The binder covers a largely hydrophobic surface on a peptidase A2 domain-containing protein: an exposed β-strand, the helices beside it and several loops, with charged side chains around the rim. Nothing here was measured in a lab; both the structures and the effects of changes are computed predictions.

Target sequence: MFRGYFKSEGARRAPYLSCNIGFPDAPHLVTASVDLLVDTGAETTILARRVAENIGLDLATLPDGGTSTGIGGTTATRAVRADISVEDYSTTIWARVQESRHPIPSVLGRDFMANFALFIEERTGRVLFLDQTDVDRYGLATLGNP

Starting design, an 87-residue minibinder: SSGRNTITFYQRVFVKDKDGKDKDKYKRVDLLIKFNKDTKEFKQFIRPEGSNEAIELTDEEYEKLFGVTKEKRLEIRDKFMKKFGLN

Folding the sequences together gives this model.
Amino acid sequence: MFRGYFKSEGARRAPYLSCNIGFPDAPHLVTASVDLLVDTGAETTILARRVAENIGLDLATLPDGGTSTGIGGTTATRAVRADISVEDYSTTIWARVQESRHPIPSVLGRDFMANFALFIEERTGRVLFLDQTDVDRYGLATLGNP
Amino acid sequence: SSGRNTITFYQRVFVKDKDGKDKDKYKRVDLLIKFNKDTKEFKQFIRPEGSNEAIELTDEEYEKLFGVTKEKRLEIRDKFMKKFGLN
Repeated sequence: MFRGYFKSEGARRAPYLSCNIGFPDAPHLVTASVDLLVDTGAETTILARRVAENIGLDLATLPDGGTSTGIGGTTATRAVRADISVEDYSTTIWARVQESRHPIPSVLGRDFMANFALFIEERTGRVLFLDQTDVDRYGLATLGNP
Repeated sequence: SSGRNTITFYQRVFVKDKDGKDKDKYKRVDLLIKFNKDTKEFKQFIRPEGSNEAIELTDEEYEKLFGVTKEKRLEIRDKFMKKFGLN
């Protein structure tokens, strides 16, 4: 089990996860800590353009990622292999990078979240990522599986 | 607090495709459950594989799809919330 947190920025409170992100195809770039908005409506993980540029990622070298639809609407993206880690957990996914510089948050998508059961409560500020051991321990498997 | 007493649960689950051509095949769906601690109401949604749209289910549709009663879901949630002091 690992934890995210709620972030209050302006009029919004929303669940976030701090992740360490590296790029296996650009090993000269150092791993960076990125705050990702937890969005169950997002199919793929998407980095805001400014976040990717601050890390030093050169978008001109990235293949087309297609369009992505999320909180900020529909946007064109580039695709990048990303190593995402939180505590002792690590995975590699094909993340997206927004081409637009519109100031929307980087988003954690179902490509990451599908590996966990997710429990979110704003009042208590809880954002819990439950692995299979946690799911079994708390009997959560019977909510959606016989 | 100001109506933020709602719990969201997300899990990727597998359901049998009982009405499909291959009855032993499982479909992958995303399950989203929202529980309002003030009103005691559930809302439950599925997102089929490859869709960005969530479909709200009635309690009857949920039970038909997953084979799990509303009473059982309440029991499991309460057990989990009590474990974490989430009452």

Target residues are labelled as such, and all others belong to the binder. In the starting model, T8 and Y10 on the binder's first strand form backbone hydrogen bonds with target I120 and L118. The second helix lays F80 against target F119, L130, Y138 and L140, while D30 and K37 form salt bridges with target R110 and E121. Each trial modifies the current lead, the best design so far.

## Trial 1

Do F9L and Y10W weaken or strengthen predicted binding?

Prediction: They strengthen it, and both enter the current lead. W10 keeps the tyrosine's backbone bond and its contacts with target T40, R110, M113 and L118, and also reaches target A114. L9 only grazes target L118 and L143, whereas F9 rested on target A117, L140 and L143. The larger ring at position 10 may supply the gain, but the changes are tested together.

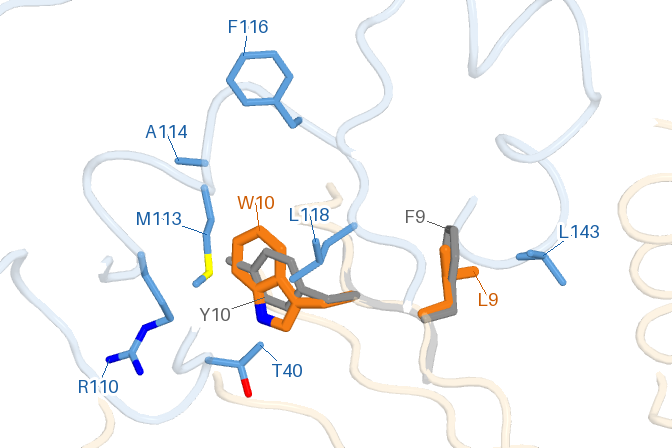
Y10W and F9L near target T40, R110, M113, A114, L118 and L143, with old side chains gray, new ones orange and target residues blue. Throughout, dashed lines are the polar contacts of just the one model drawn; the description keeps to bonds found in a majority of the models.

## Trial 2

Are R4D and F80I expected to increase affinity?

Prediction: No; little difference is expected, and neither is kept. D4 trades contact with target E122 for a backbone hydrogen bond to target R123, and T6 gains one to target E122. The smaller I80 loses target L130 but still meets target F119, Y138 and L140. Extra backbone pairing may offset the thinner packing.

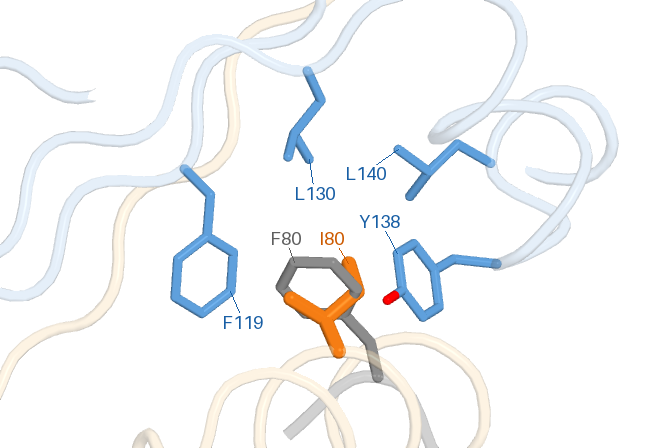
F80I among target F119, L130, Y138 and L140.

## Trial 3

Claim: W10Y with F80I gives a better predicted binder than the current lead. Agree or disagree?

Prediction: Disagree; it binds worse and is set aside. Y10 no longer reaches target A114, and I80 loses target L130 and Y138. Since F80I is tolerated alongside R4D, the result suggests that tryptophan's broader ring suits position 10, without isolating that effect.

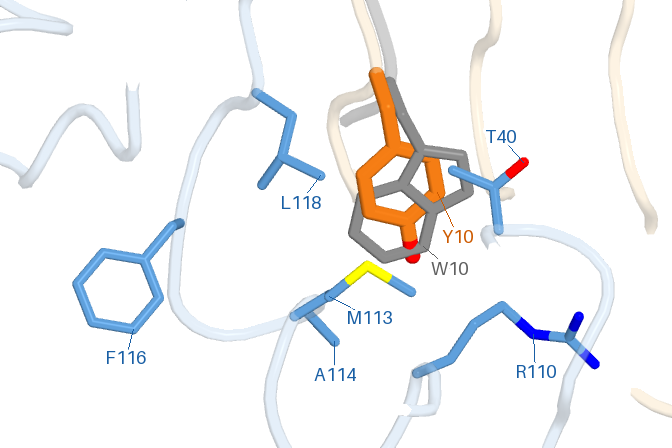
W10Y beside target T40, R110, M113, A114 and L118.

## Trial 4

Do I7R, F80W, F84W and L86A weaken or strengthen modelled binding?

Prediction: They weaken it greatly, so the current lead stands. In the lead, I7, F80 and L86 all touch target F119, and F84 meets target M1, L128 and Y138. The variant cannot be placed reliably, leaving its contacts unknown. Adding a charge and bulkier rings while trimming a leucine plausibly disrupts this hydrophobic cluster.

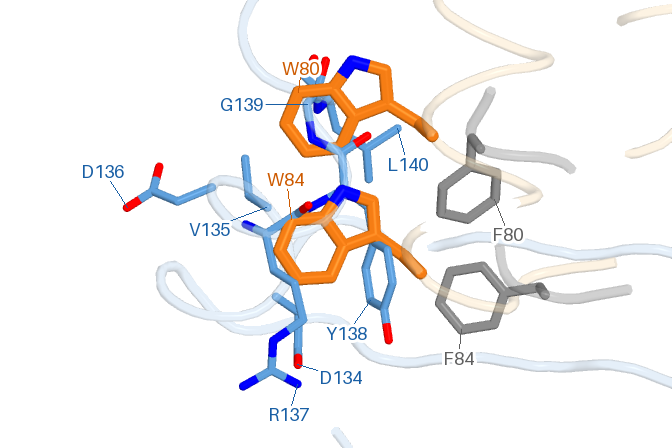
F80W and F84W laid onto the earlier design's pose, near target V135, Y138 and L140.

## Trial 5

Should Y26Q, L31D, Y62W and G85L be expected to raise affinity?

Prediction: No; a decrease is expected, and none is kept. W62 loses the tyrosine's hydrogen bond to the backbone of target L143, and D31 puts a charge near that same leucine. L85 brushes target E121 and R126, while neighboring L86 loses target F119 and R126. Any of these could contribute. Position 26 has no steady contact in either form.

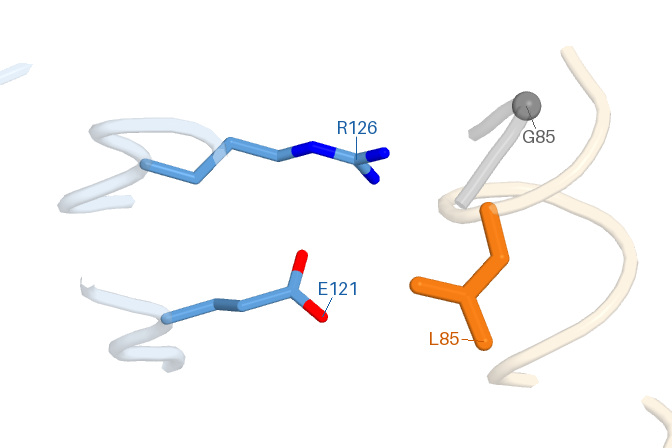
G85L beside target E121 and R126.

## Trial 6

Claim: the N5G and R12I variant is predicted to bind better than the current lead. Agree or disagree?

Prediction: Disagree; it binds worse and is dropped. G5 gives up most of the asparagine's contact with target R123. I12 removes a positive charge near target R110 and lies against target R110 and A114, which looks helpful. However, W10 loses both those residues, and R47 loses its packing against target R110. Relieving repulsion may cost more in neighboring contacts than it returns.

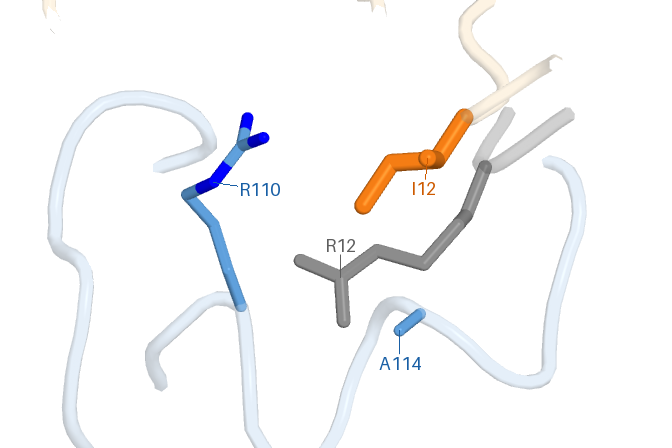
R12I beside target R110 and A114.

## Trial 7

Is predicted binding weaker or stronger with Y62T, V68A, F80I and M81I?

Prediction: Much weaker, and the current lead stays. The short T62 loses the hydrogen bond to target L143, I80 loses target L130, and I81 gives up a faint contact with target E121. A68 and R73 now touch target L143, apparently without making up for the missing aromatic side chains.

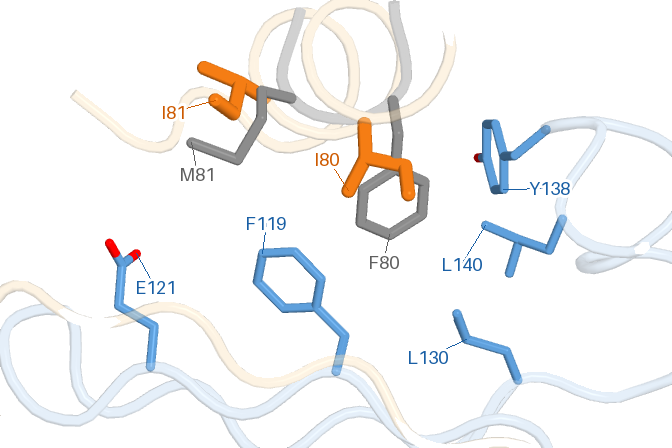
F80I and M81I near target F119, E121, L130, Y138 and L140.

## Trial 8

Are T6N, I7Y, I76W and F80K expected to increase affinity?

Prediction: No; a large decrease is expected, and all are discarded. In the current lead, T6 and I7 lie along the target's strand, I76 touches target T142 and L143, and F80 sits among nonpolar side chains. The variant has no dependable bound arrangement to inspect. Burying lysine's charge at position 80 is a plausible penalty, as is crowding by the new rings.

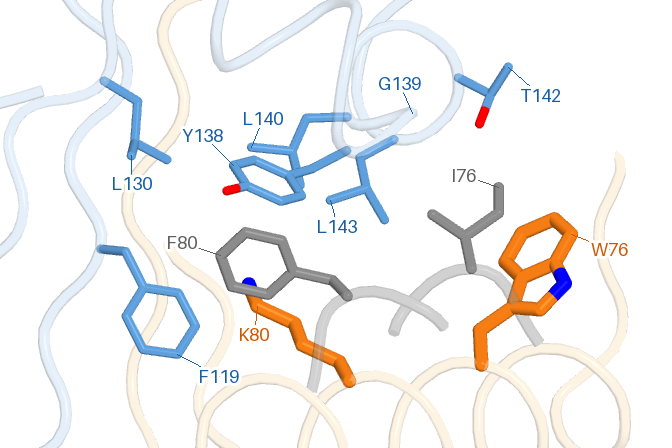
I76W and F80K laid onto the earlier design's pose, near target F119, L130, Y138, L140, T142 and L143.

## Trial 9

Claim: F14L with Y62L improves on the current lead's modelled binding. Agree or disagree?

Prediction: Disagree; the variant binds worse and is not kept. Position 14 only skims the tail around target N145, before and after. Leucine at position 62 has no hydroxyl, and the hydrogen bond to target L143 disappears, as does the backbone bond from F84 to target R126. Together with trials 5 and 7, this suggests that Y62 matters, though it is not changed alone.

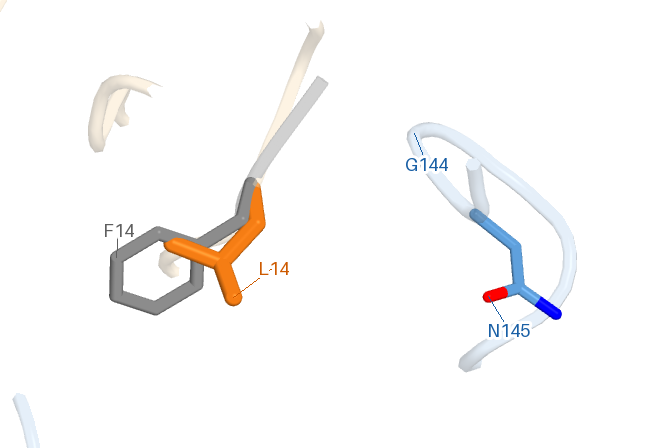
F14L beside target G144 and N145.

## Trial 10

Do W10Q and P48E weaken or strengthen computed binding?

Prediction: They weaken it sharply, leaving the current lead in place. W10 spans target T40, R110, M113, A114 and L118, whereas P48 has no steady contact. The variant's position on the target is too uncertain to read. A smaller, polar glutamine probably cannot replace the broad ring, although losing proline could also unsettle the binder's third strand.

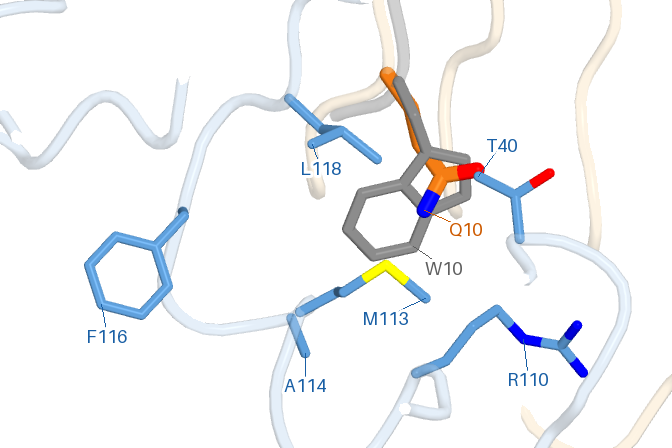
W10Q near target T40, R110, M113, A114 and L118.

## Trial 11

Is higher affinity expected from R73E and F84V?

Prediction: No; it stays about level, and neither is adopted. Position 73 has no steady target contact with either charge. V84 still touches target Y138 but loses target M1 and L128 and the backbone bond to target R126. This end of the helix appears to tolerate a smaller hydrophobic residue.

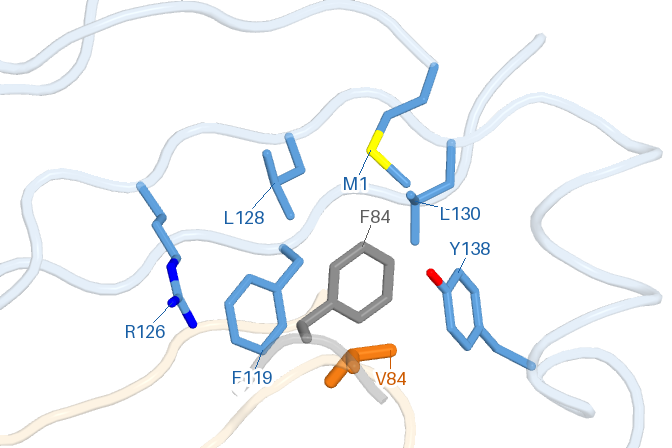
F84V near target M1, R126, L128 and Y138.

## Trial 12

Claim: D30N with F80I makes a better predicted binder than the current lead. Agree or disagree?

Prediction: Disagree; it binds worse and is set aside. Asparagine resembles aspartate in shape but lacks its charge, so the salt bridge with target R110 fades to a light touch. I80 loses target L130 and Y138. Comparison with trial 2 points toward the salt bridge, though reduced packing may share the cost.

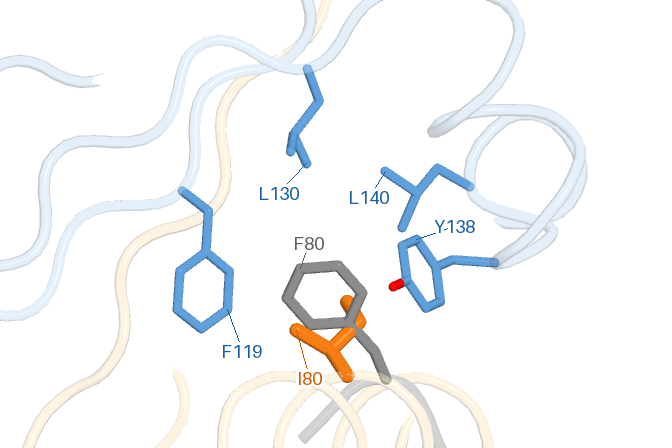
F80I beside target F119, L130, Y138 and L140.

## Trial 13

Does predicted binding weaken or strengthen with I7V, Q11G, F66Y and F80L?

Prediction: It weakens greatly, and none is kept. In the current lead, I7 and F80 both meet target F119, Q11 touches target A117, and F66 rests on target G144. No trustworthy placement emerges for the variant, so contacts cannot explain the drop. Flexible glycine might loosen the pairing strand while leucine underfills the space F80 occupied.

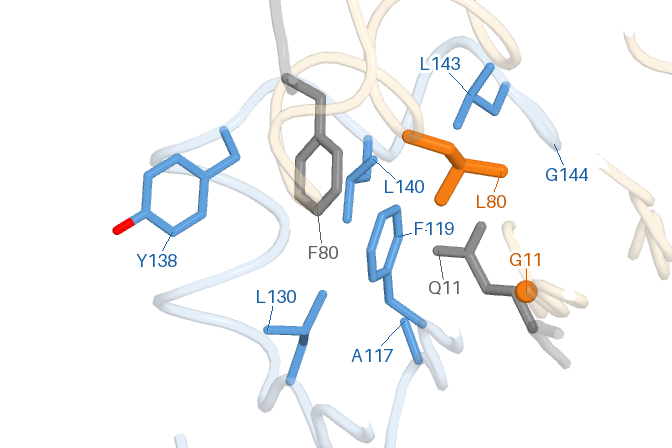
F80L and Q11G laid onto the earlier design's pose, near target A117, F119, L130, Y138 and L140.

## Trial 14

Are T8D and V15L expected to raise affinity?

Prediction: No; it is expected to hold steady, and the current lead remains. D8 keeps the hydrogen bond with target I120, which runs between backbones and so may depend little on the side chain. L15 exchanges the valine's contact with target N145 for a glancing one with target G144.

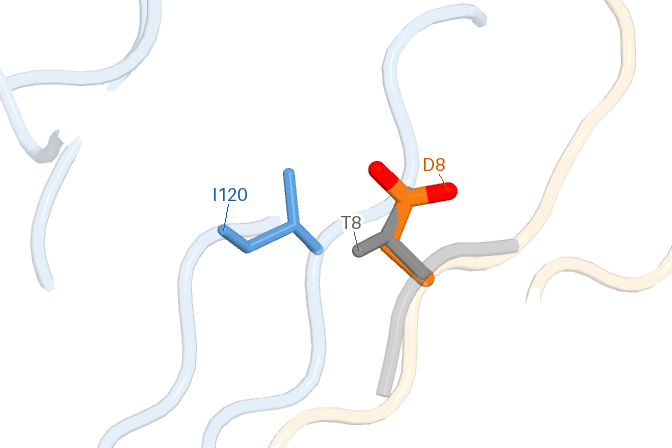
T8D beside target I120.

## Trial 15

Claim: R4Y, L9A, L32F and I33M improve on the current lead's predicted binding. Agree or disagree?

Prediction: Disagree; the variant binds far worse and is dropped. Y4 shifts from target E122 to a backbone bond with target R123, and A9 meets target F119. Position 32 still grazes target T40, and position 33 has no steady contact. Elsewhere, R47, F84 and L86 lose packing against target R110, L128 and F119, respectively. These mixed shifts do not explain so large a drop; L9A or I33M may disturb the binder's own packing.

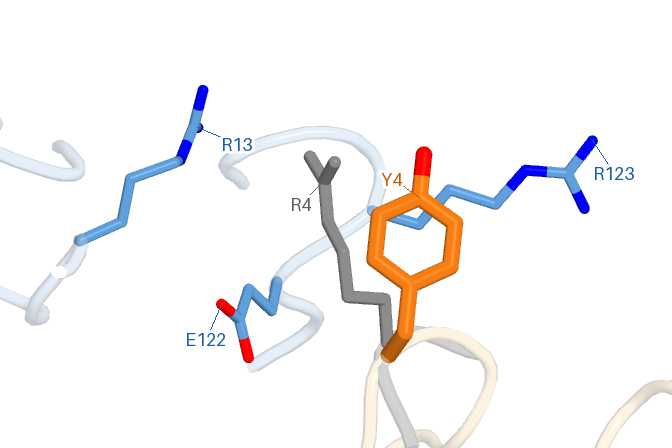
R4Y near target R13, E122 and R123.

## Trial 16

Do D19K and R77L weaken or strengthen modelled binding?

Prediction: They strengthen it, and both join the current lead. R77 had no steady target contact, whereas L77 lightly touches target L143, and V68 gains contact with target P146. Position 19 engages no target residue steadily in either form. Leucine may suit the nonpolar surroundings better than arginine, but these small differences explain the gain only partly.

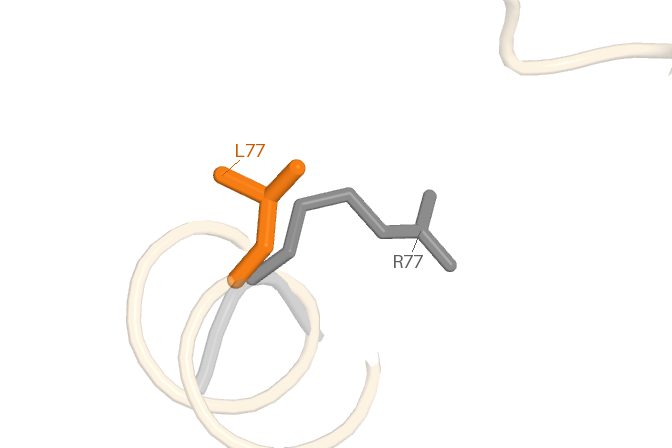
R77L, with no target residue close enough to be drawn.

## Trial 17

Are T6I, I7A, L32F and K37L expected to increase affinity?

Prediction: Yes, an increase is expected, and all are carried forward. A7 keeps the isoleucine's contacts with target F119 and E121. L37 trades a salt bridge with target E121 for packing against target E121 and R123. I6 loses a backbone bond to target E122, and position 32 still only brushes target T40. Meanwhile, L9 and Q11 gain target L140 and R12 settles against target R110, although W10 loses target A114. The strand may seat better overall, but no single change can take the credit.

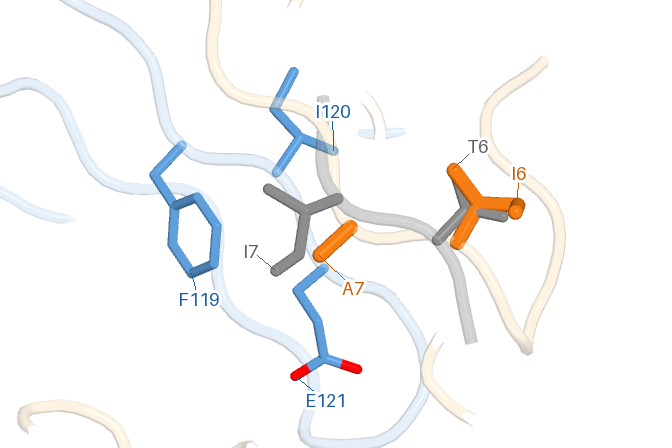
I7A and T6I along target F119, I120 and E121.

## The resulting design

The trial 17 design is the best overall, with a confidently modelled interface and far better predicted binding than the start. It carries T6I, I7A, F9L, Y10W, D19K, L32F, K37L and R77L.

Final sequence: SSGRNIATLWQRVFVKDKKGKDKDKYKRVDLFIKFNLDTKEFKQFIRPEGSNEAIELTDEEYEKLFGVTKEKRLEILDKFMKKFGLN

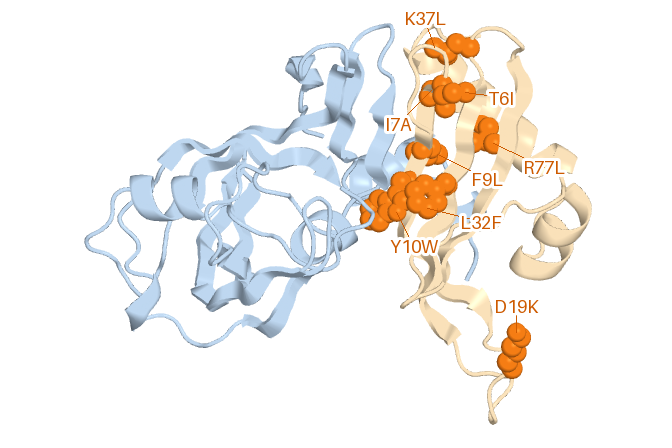
The whole final complex, with the target pale blue, the binder pale orange and side chains that differ from the start as orange spheres.

## What this target wants

The predictions favor a binder strand that pairs with target L118 and I120 through the backbone at positions 10 and 8. Because every trial combines changes, side-chain preferences are inferences. Tryptophan appears best at position 10, spreading over target T40, R110, M113 and L118. Position 8 accepts threonine or aspartate, alanine suffices at 7, and leucine fits at 9.

Beside the strand, the predictions favor hydrophobic cover: phenylalanine at 80 against target F119, L130, Y138 and L140, with I76 and L77 against target L143. They also favor keeping tyrosine at 62 for its hydrogen bond to target L143, and aspartate at 30 for its salt bridge with target R110. The ring at 84 and the salt bridge from 37 seem dispensable.

The changes to avoid are those that accompany weaker predicted binding: a smaller side chain at 10, glycine or a very small residue at its neighbors (G11, A9), replacement of Y62 or D30, and charge or extra bulk at 80. Even isoleucine at 80 does no better than break even.